Minibinder against a bacterial ferredoxin: what each edit did at the interface

The surface covered by this binder is a shallow, mixed patch on a bacterial ferredoxin, one of the small iron-sulfur proteins that carry electrons. A flexible loop and the helix that follows it supply small and greasy side chains. A second loop adds a proline, and an acidic turn between two strands forms one edge. The binder is an 81-residue helical minibinder. Both the structures and the verdicts below were computed, not measured; whether any of these designs binds in reality is unknown.

Target, ferredoxin: MRVTVDRERCVGAGQCALNAPEVFDQDEDGIVTLLVREPEEADADGARAAGDLCPSGSITVHED

Binder, starting design: PSKRDVYEKMLKYVTKNPKYGPINKEILEVIFENLDDPELVEKKIEKVVEKYLKDPEDRKLIIANGESMHFNFLMMLKAAS

Co-folded model of the target and the binder:
Amino acid sequence: MRVTVDRERCVGAGQCALNAPEVFDQDEDGIVTLLVREPEEADADGARAAGDLCPSGSITVHED
Amino acid sequence: PSKRDVYEKMLKYVTKNPKYGPINKEILEVIFENLDDPELVEKKIEKVVEKYLKDPEDRKLIIANGESMHFNFLMMLKAAS
Repeated sequence: MRVTVDRERCVGAGQCALNAPEVFDQDEDGIVTLLVREPEEADADGARAAGDLCPSGSITVHED
Repeated sequence: PSKRDVYEKMLKYVTKNPKYGPINKEILEVIFENLDDPELVEKKIEKVVEKYLKDPEDRKLIIANGESMHFNFLMMLKAAS
């Protein structure tokens, strides 16, 4: 699994950092920051939830 | 965590952005106050969005975000209960 973020699309909703705090963080303006590009299996469900909940398309989960 | 605990946890994250933070705060309050009435939540979110945003694409995006916040709130409550 590989995760990418598009900070320009982010609306600062913070739900990704809330659901997957080991994969995502927020900067001072609430914009998504990627902590781990290839999360381990233990964090995979949280990363998928963050991608599903992001309405702006800021988070993309690549299942390889 | 109680309903208020979920609210306070989400509030810390959804309000950080200077532009969208106030909008997201009001949306979260709508969800908190009307948790069991999804049609009312939807209608009130639309009114909040109309108050703050004029661009139709921004409105659509933030409405969709509000629906995601509502779903996430309910999921966090279920995990607590």

On the target, the patch comprises Val11 to Gly14, the helix residues Gln15, Ala17, Leu18 and Asn19, the acidic edge from Gln26 to Ile31, and Leu53 to Ser56. The binder's first helix lay over Leu18 and its neighbors, and the loop after it reached the acidic edge. Its second helix approached Val11, and its fourth ran past Gln15, Leu53 and Pro55. Each mutant below was compared with the reference, meaning the best design up to that point.

The first mutant carried Phe71Ile. In the starting design, Phe71 on the binder's fourth helix packed against the target's Leu53. Once Phe71Ile was introduced, the binder became neither a tighter nor a weaker binder, by prediction, and the reference stayed as it was. Ile71 still packed on Leu53. Probably either greasy side chain is enough here, with no special need for an aromatic ring.

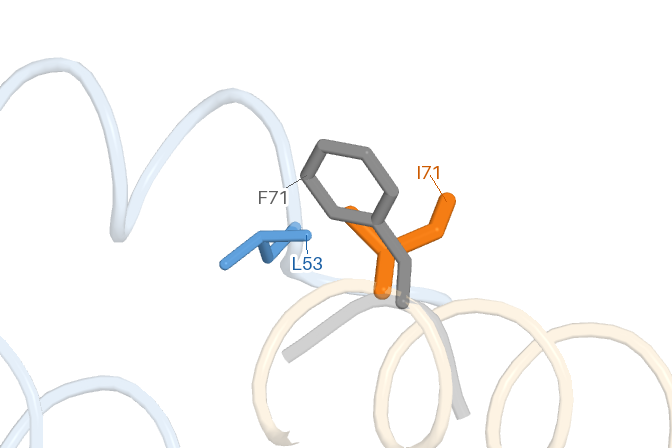
Close-up of Phe71Ile beside the target's Leu53, with the old side chain in gray, the new one in orange and the target in blue. In every panel, a dashed line is a polar contact in that particular model; the text goes by what most predictions agree on, which may be fewer bonds.

The next mutant combined Tyr13Asn, Lys16Glu and Ser68Ala. Tyr13 packed on the target's Gly14, Ala17, Leu18 and Gln26, while its backbone hydrogen-bonded to Gln26. Lys16 lay on Gln26 and Gly30, and the side chain of Ser68 hydrogen-bonded to the backbone of Leu53. The triple variant, modelled in complex with the target, was seemingly a weaker binder, so the reference was kept. The model did not place the new side chains reliably. One likely factor is Lys16Glu, which put a negative charge near an already acidic edge, but the three edits cannot be separated.

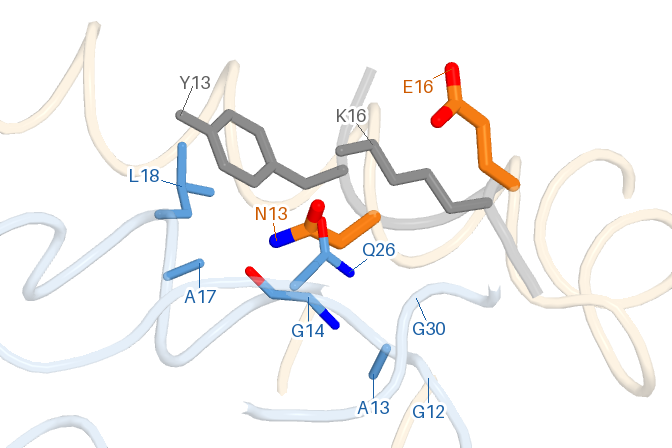
Close-up of Tyr13Asn and Lys16Glu, laid onto the earlier design's pose, near the target's Gly14, Ala17, Leu18, Gln26 and Gly30.

Met10Glu, Tyr20Gly and Leu61Ala were then tried together. Met10 packed on the target's Leu18, Tyr20 on Val11, and Leu61 on Val11, Pro55 and Ser56. When the three edits were modelled, the predicted complex with the target was destabilized, and the reference did not change. No trustworthy placement came out for the new residues. All three edits removed greasy or aromatic bulk from a largely nonpolar contact, which may explain the loss, though not which edit mattered most.

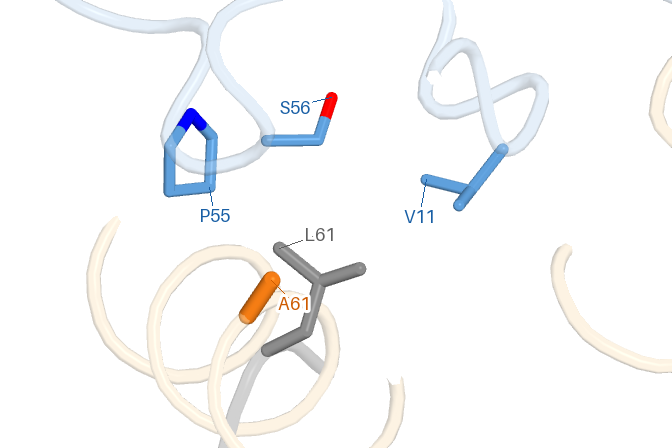
Close-up of Leu61Ala with the target's Val11, Pro55 and Ser56.

Asn65Gln was a single edit on the fourth helix. Asn65 hydrogen-bonded to the target's Gln15 and packed on Pro55. The edit was expected to leave binding as it was, and the reference again stood. Gln65 reached Val11, Ala13 and Pro55, and the binder's Ala64 also met Pro55. In exchange, the hydrogen bonds to Gln15 from residue 65 and from the backbone of Met69 were gone. The longer side chain probably traded polar contact for packing, with little net effect.

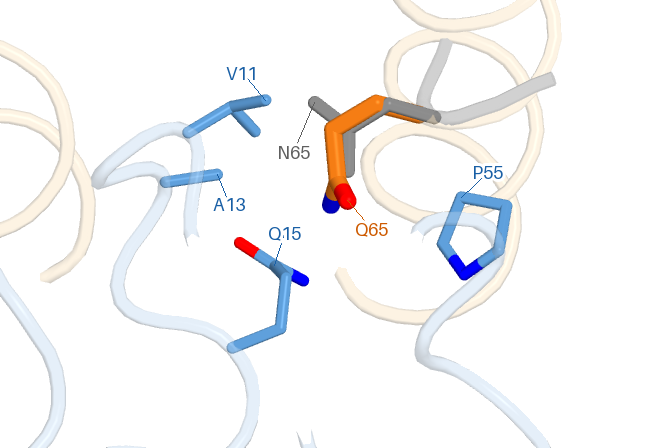
Close-up of Asn65Gln with the target's Val11, Ala13, Gln15 and Pro55.

The following mutant carried Asn24Phe, on the second helix. Asn24 sat close to the target's Val11, Gly12 and Ala13 but made little contact with them. Once Asn24Phe was introduced, the binder became a tighter binder, by prediction, and this mutant became the new reference. Phe24 packed on Val11 and Ala13. Around it, Asn65 exchanged its hydrogen bond to Gln15 for one to Ser56, while Val14 lost Ala13 and Leu61 lost Pro55. A large aromatic side chain probably suits this greasy loop better than a short polar one.

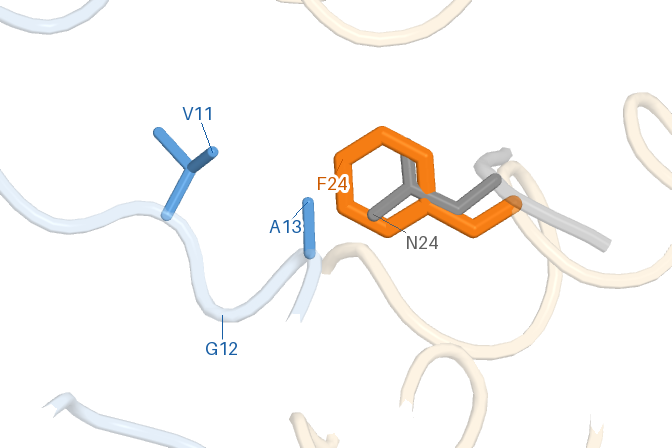
Close-up of Asn24Phe with the target's Val11, Gly12 and Ala13.

On that reference, Val14Phe, Pro18Lys and Leu61Ile were combined. Val14 only skirted the target's Gly12, Ala13 and Gln15, Pro18 packed on Asp29, and Leu61 packed on Val11 and Ser56. The triple variant, modelled in complex with the target, was seemingly a weaker binder and was not carried forward. Phe14 gained packing on Ala13, Gly14 and Gln15, but Lys18 held no lasting contact and Ile61 kept only Ser56. Met10 and Met69 both came off Gln15. The bulk added at position 14 may have disturbed its neighbors, but the edits came as a set.

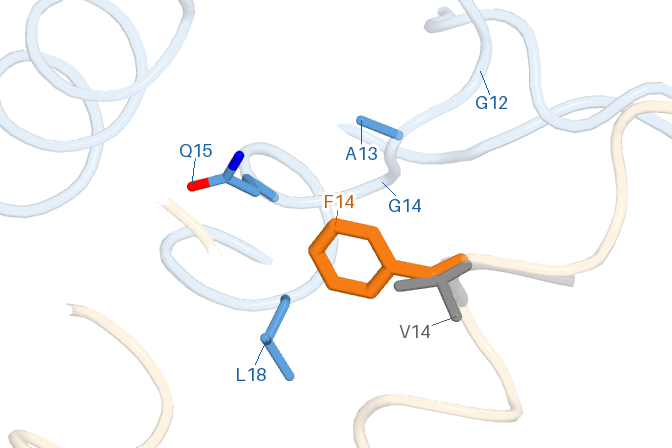
Close-up of Val14Phe with the target's Gly12, Ala13, Gly14, Gln15 and Leu18.

Asn65His returned to the fourth helix. In the reference, Asn65 packed on the target's Val11, Ala13 and Pro55 and hydrogen-bonded to Ser56. When Asn65His was modelled, the predicted complex with the target was stabilized, and His65 entered the reference. It packed on Val11, Pro55 and Ser56. Leu61 regained Pro55 but lost Val11, Ser68 packed on Leu53, Phe71 left Leu53, and Asn72 lost a hydrogen bond to Asn19. The larger ring may cover Pro55 better, though such mixed changes do not fully account for the gain.

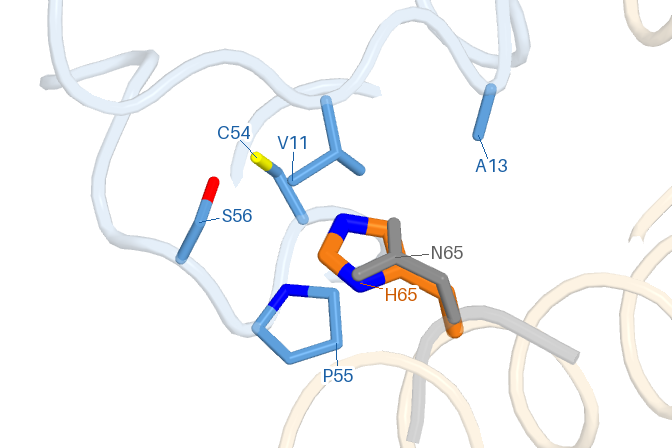
Close-up of Asn65His with the target's Val11, Ala13, Cys54, Pro55 and Ser56.

Tyr13Met and Asn17Leu came as a pair. Tyr13 still packed on the target's Gly14, Ala17, Leu18 and Gln26, with its backbone bonded to Gln26, and the side chain of Asn17 hydrogen-bonded to the backbone of Asp29. The pair was expected to weaken binding greatly, so the reference was retained. Neither new side chain could be placed with confidence. Leucine cannot form the hydrogen bond that asparagine made, which is a plausible part of the loss; the share due to Tyr13Met is unknown.

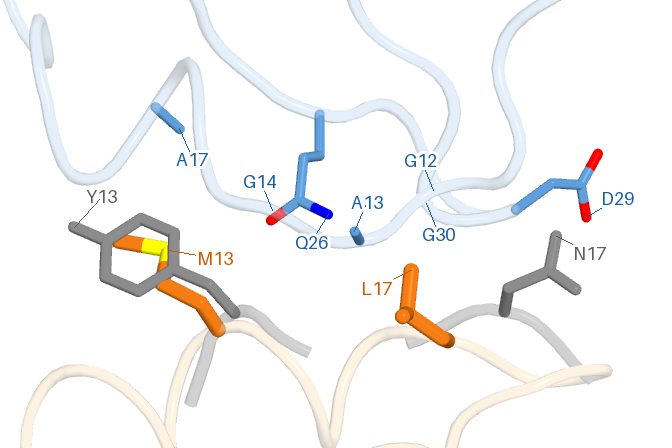
Close-up of Tyr13Met and Asn17Leu with the target's Gly14, Ala17, Gln26, Asp29 and Gly30.

Asn17Ala then tested the loop position alone. Asn17 made the same side-chain hydrogen bond to the backbone of the target's Asp29. Once Asn17Ala was introduced, the binder became a weaker binder, by prediction, and Asn17 stayed in the reference. Ala17 packed on the target's Gly12 instead. That small contact probably did not make up for the lost hydrogen bond.

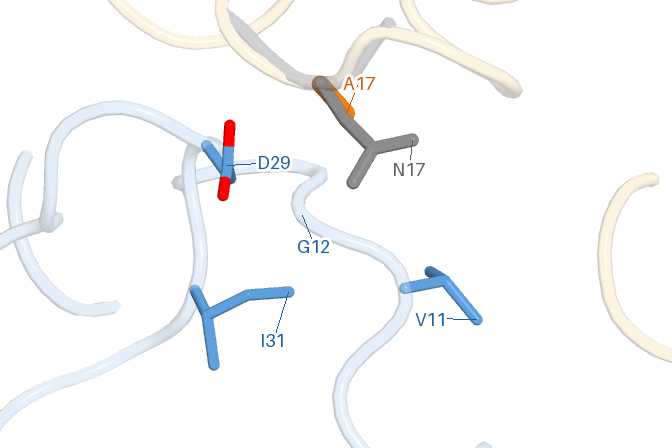
Close-up of Asn17Ala with the target's Val11, Gly12, Asp29 and Ile31.

The next mutant paired Met10Lys with Phe24His. Met10 packed on the target's Leu18, and Phe24 on Val11 and Ala13. The double variant, modelled in complex with the target, was seemingly a much weaker binder, and the reference was unchanged. Lys10 still touched Leu18. His24 kept Ala13 and hydrogen-bonded to the backbone of Val11, but no longer packed on Val11's side. Ser68 and Asn72 also rearranged their polar contacts. A more polar ring may suit the greasy loop less well, though Met10Lys could have contributed.

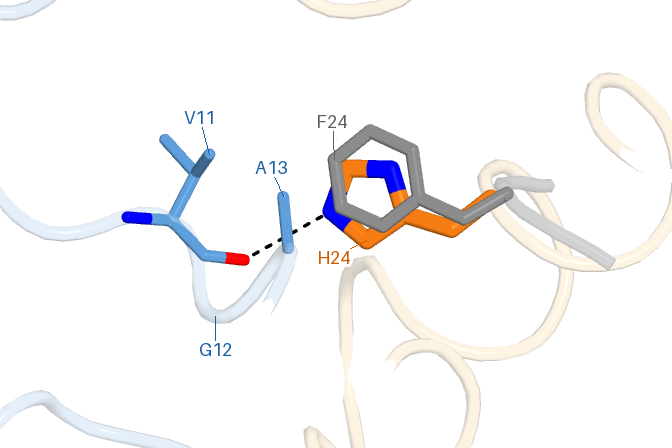
Close-up of Phe24His, from the pair with Met10Lys, with the target's Val11, Gly12 and Ala13.

Phe24His appeared again, now with Pro18Lys and Leu53Ile, the last at the binder's own residue 53. Pro18 packed on the target's Asp29, Phe24 on Val11 and Ala13, and the binder's Leu53 had no steady contact. When these edits were modelled, the predicted complex with the target was strongly destabilized, and none was carried forward. Lys18 found no stable partner despite the acidic edge, His24 packed on the same two residues as Phe24, and Ile53 remained out of contact. The loss of packing on Asp29 may have contributed, but the contacts do not explain so large a drop.

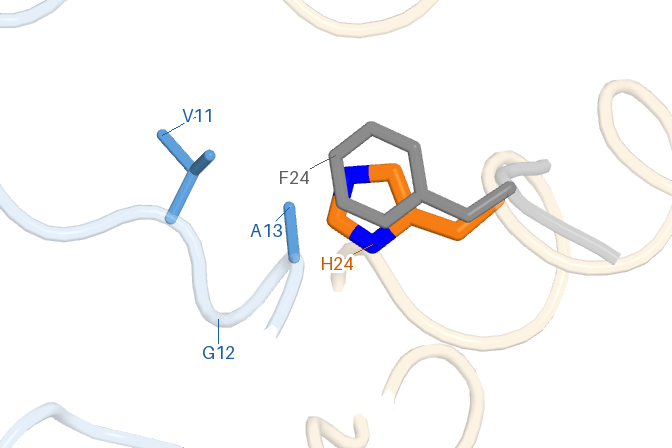
Close-up of Phe24His, from the set with Pro18Lys and Leu53Ile, with the target's Val11, Gly12 and Ala13.

Val6Ile, His65Gln and Met76Leu were combined next. Val6 had no steady contact with the target, His65 packed on Val11, Pro55 and Ser56, and Met76 packed on Leu18. The set was expected to improve binding, and all three edits joined the reference. Gln65 packed on Val11, Ala13 and Pro55, and its side chain hydrogen-bonded to the backbone of the target's Leu53. Leu61 regained Val11, Asn72 regained its bond to Asn19, and Leu76 only brushed Leu18. Glutamine's mix of length and polarity may have helped, but the gain belongs to the set.

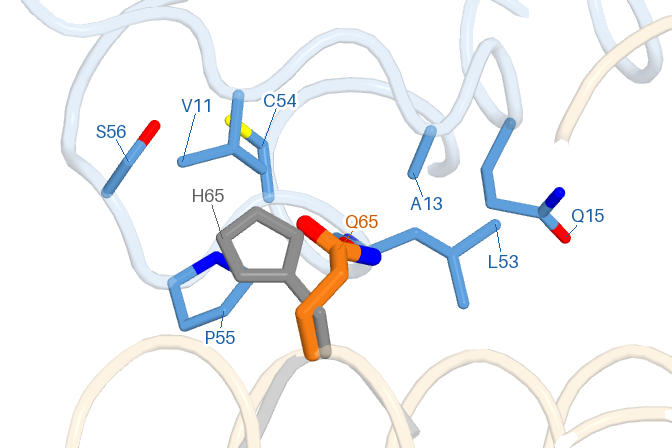
Close-up of His65Gln with the target's Val11, Ala13, Gln15, Leu53, Pro55 and Ser56.

The mutant after that held Val14Ala and Glu67Leu. Val14 lay near the target's Gly12, Ala13 and Gln15 with little real contact, and Glu67 had none that lasted. Once both were introduced, the binder became a tighter binder, by prediction, and both entered the reference. Ala14 stayed loosely near Gly12 and Ala13, and Leu67 remained free of the target. Tyr13 lost its packing on Gln26 and Gln65 lost Val11, so the contacts offer no explanation for the gain.

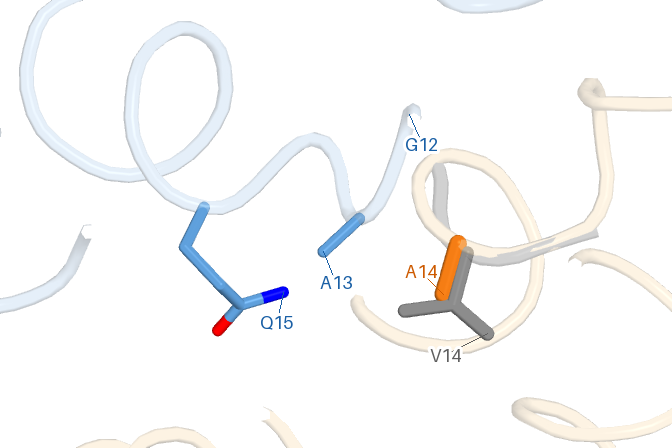
Close-up of Val14Ala with the target's Gly12, Ala13 and Gln15.

Leu61Ser was tested alone. Leu61 packed on the target's Val11, Pro55 and Ser56. The Leu61Ser variant, modelled in complex with the target, was seemingly a weaker binder, and Leu61 was kept. Ser61 hardly reached Val11. Gln65 regained Val11 but lost its hydrogen bond to the backbone of Leu53, and Ser68 moved onto Pro55. A small polar side chain probably leaves this greasy contact underfilled.

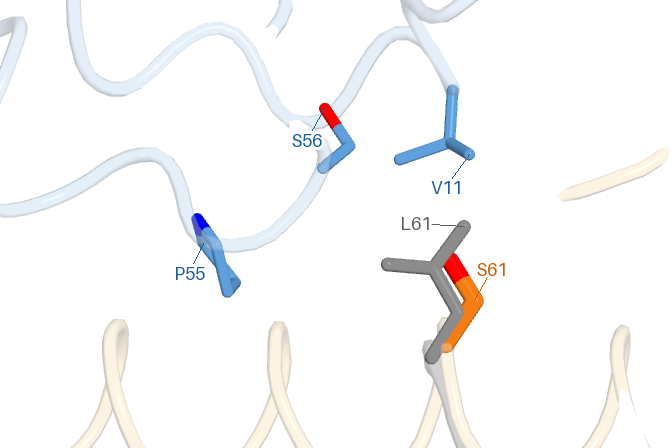
Close-up of Leu61Ser with the target's Val11, Pro55 and Ser56.

Phe24Gln was also tested alone. Phe24 packed on the target's Val11 and Ala13. When Phe24Gln was modelled, the predicted complex with the target was strongly destabilized, and the reference kept Phe24. Gln24 touched only Ala13. Tyr13, Ala14 and Gln65 each gained a packing contact, yet Gln65 lost its bond to the backbone of Leu53. The likely reason is the loss of greasy aromatic surface against Val11.

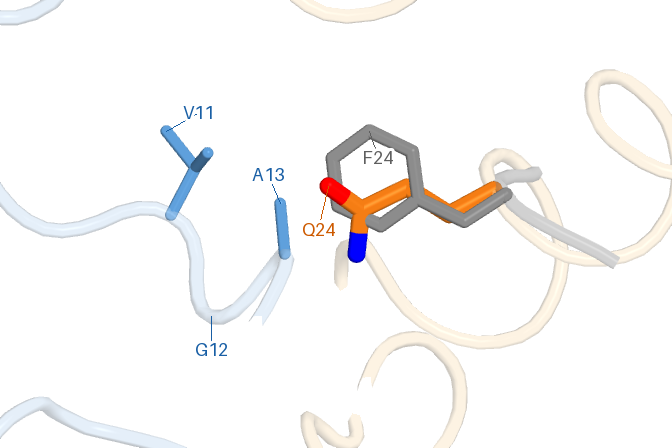
Close-up of Phe24Gln with the target's Val11, Gly12 and Ala13.

Another pair joined Asn17Leu and Leu61Glu. Asn17 hydrogen-bonded through its side chain to the backbone of the target's Asp29, and Leu61 packed on Val11, Pro55 and Ser56. The pair was expected to weaken binding greatly, and the reference was left alone. The new side chains had no dependable placement. A charged group at 61 is probably a poor match for Val11 and Pro55, but the loss of Asn17 came with it.

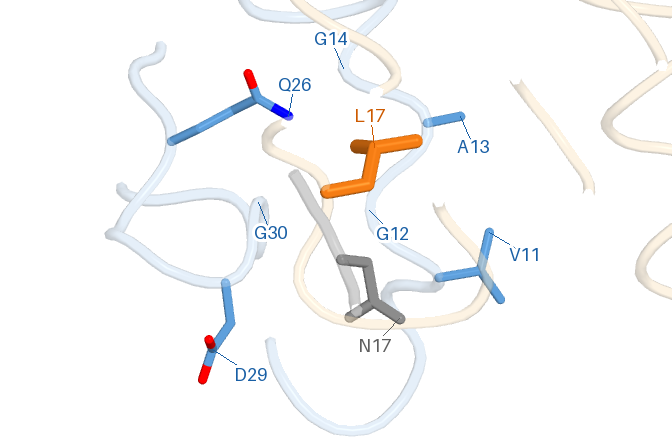
Close-up of Asn17Leu, laid onto the earlier design's pose, with the target's Gly12, Gln26, Asp29 and Gly30.

The best design overall was therefore the mutant that brought in Val14Ala and Glu67Leu. Relative to the start it carries Val6Ile, Val14Ala, Asn24Phe, Asn65Gln, Glu67Leu and Met76Leu, and it is predicted to bind far more tightly.

Binder, final design: PSKRDIYEKMLKYATKNPKYGPIFKEILEVIFENLDDPELVEKKIEKVVEKYLKDPEDRKLIIAQGLSMHFNFLMLLKAAS

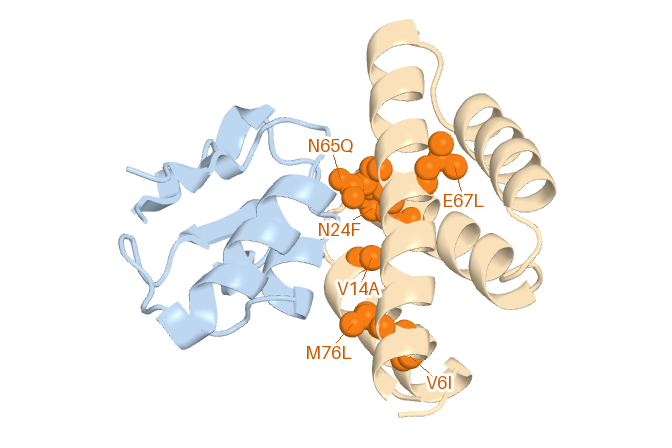
The whole final complex, with the target in pale blue, the binder in pale orange and the side chains that differ from the start as orange spheres.

What the predictions favor for this target is a greasy center with a few well-placed polar contacts. Position 24 gives the clearest lesson: phenylalanine against Val11 and Ala13 was favored over asparagine and glutamine in single edits, and histidine did badly in both sets that included it. Position 61 needs a greasy side chain on Val11, Pro55 and Ser56. Serine there was worse by itself, while alanine, isoleucine and glutamate appeared only in losing combinations.

At position 17, asparagine should be kept for its side-chain hydrogen bond to the backbone of Asp29; alanine alone was predicted to weaken binding. Position 65 tolerates more. Asparagine and glutamine ranked alike at the start, histidine later helped, and glutamine served well within a winning set, so a side chain that both packs near Pro55 and offers polarity seems suitable. Position 71 accepted phenylalanine or isoleucine against Leu53.

Other advice is less certain. Tyr13, Lys16 and Pro18 are best left in place, since every set that changed them lost, though none was tested alone. Bulk at position 14 is doubtful, and alanine there was part of a gain. The edits at positions 6, 67 and 76 also came with gains, but their separate effects are unknown. Above all, the predictions warn against putting polar or charged groups where the binder meets Val11 and Pro55, and against giving up the hydrogen bond to Asp29.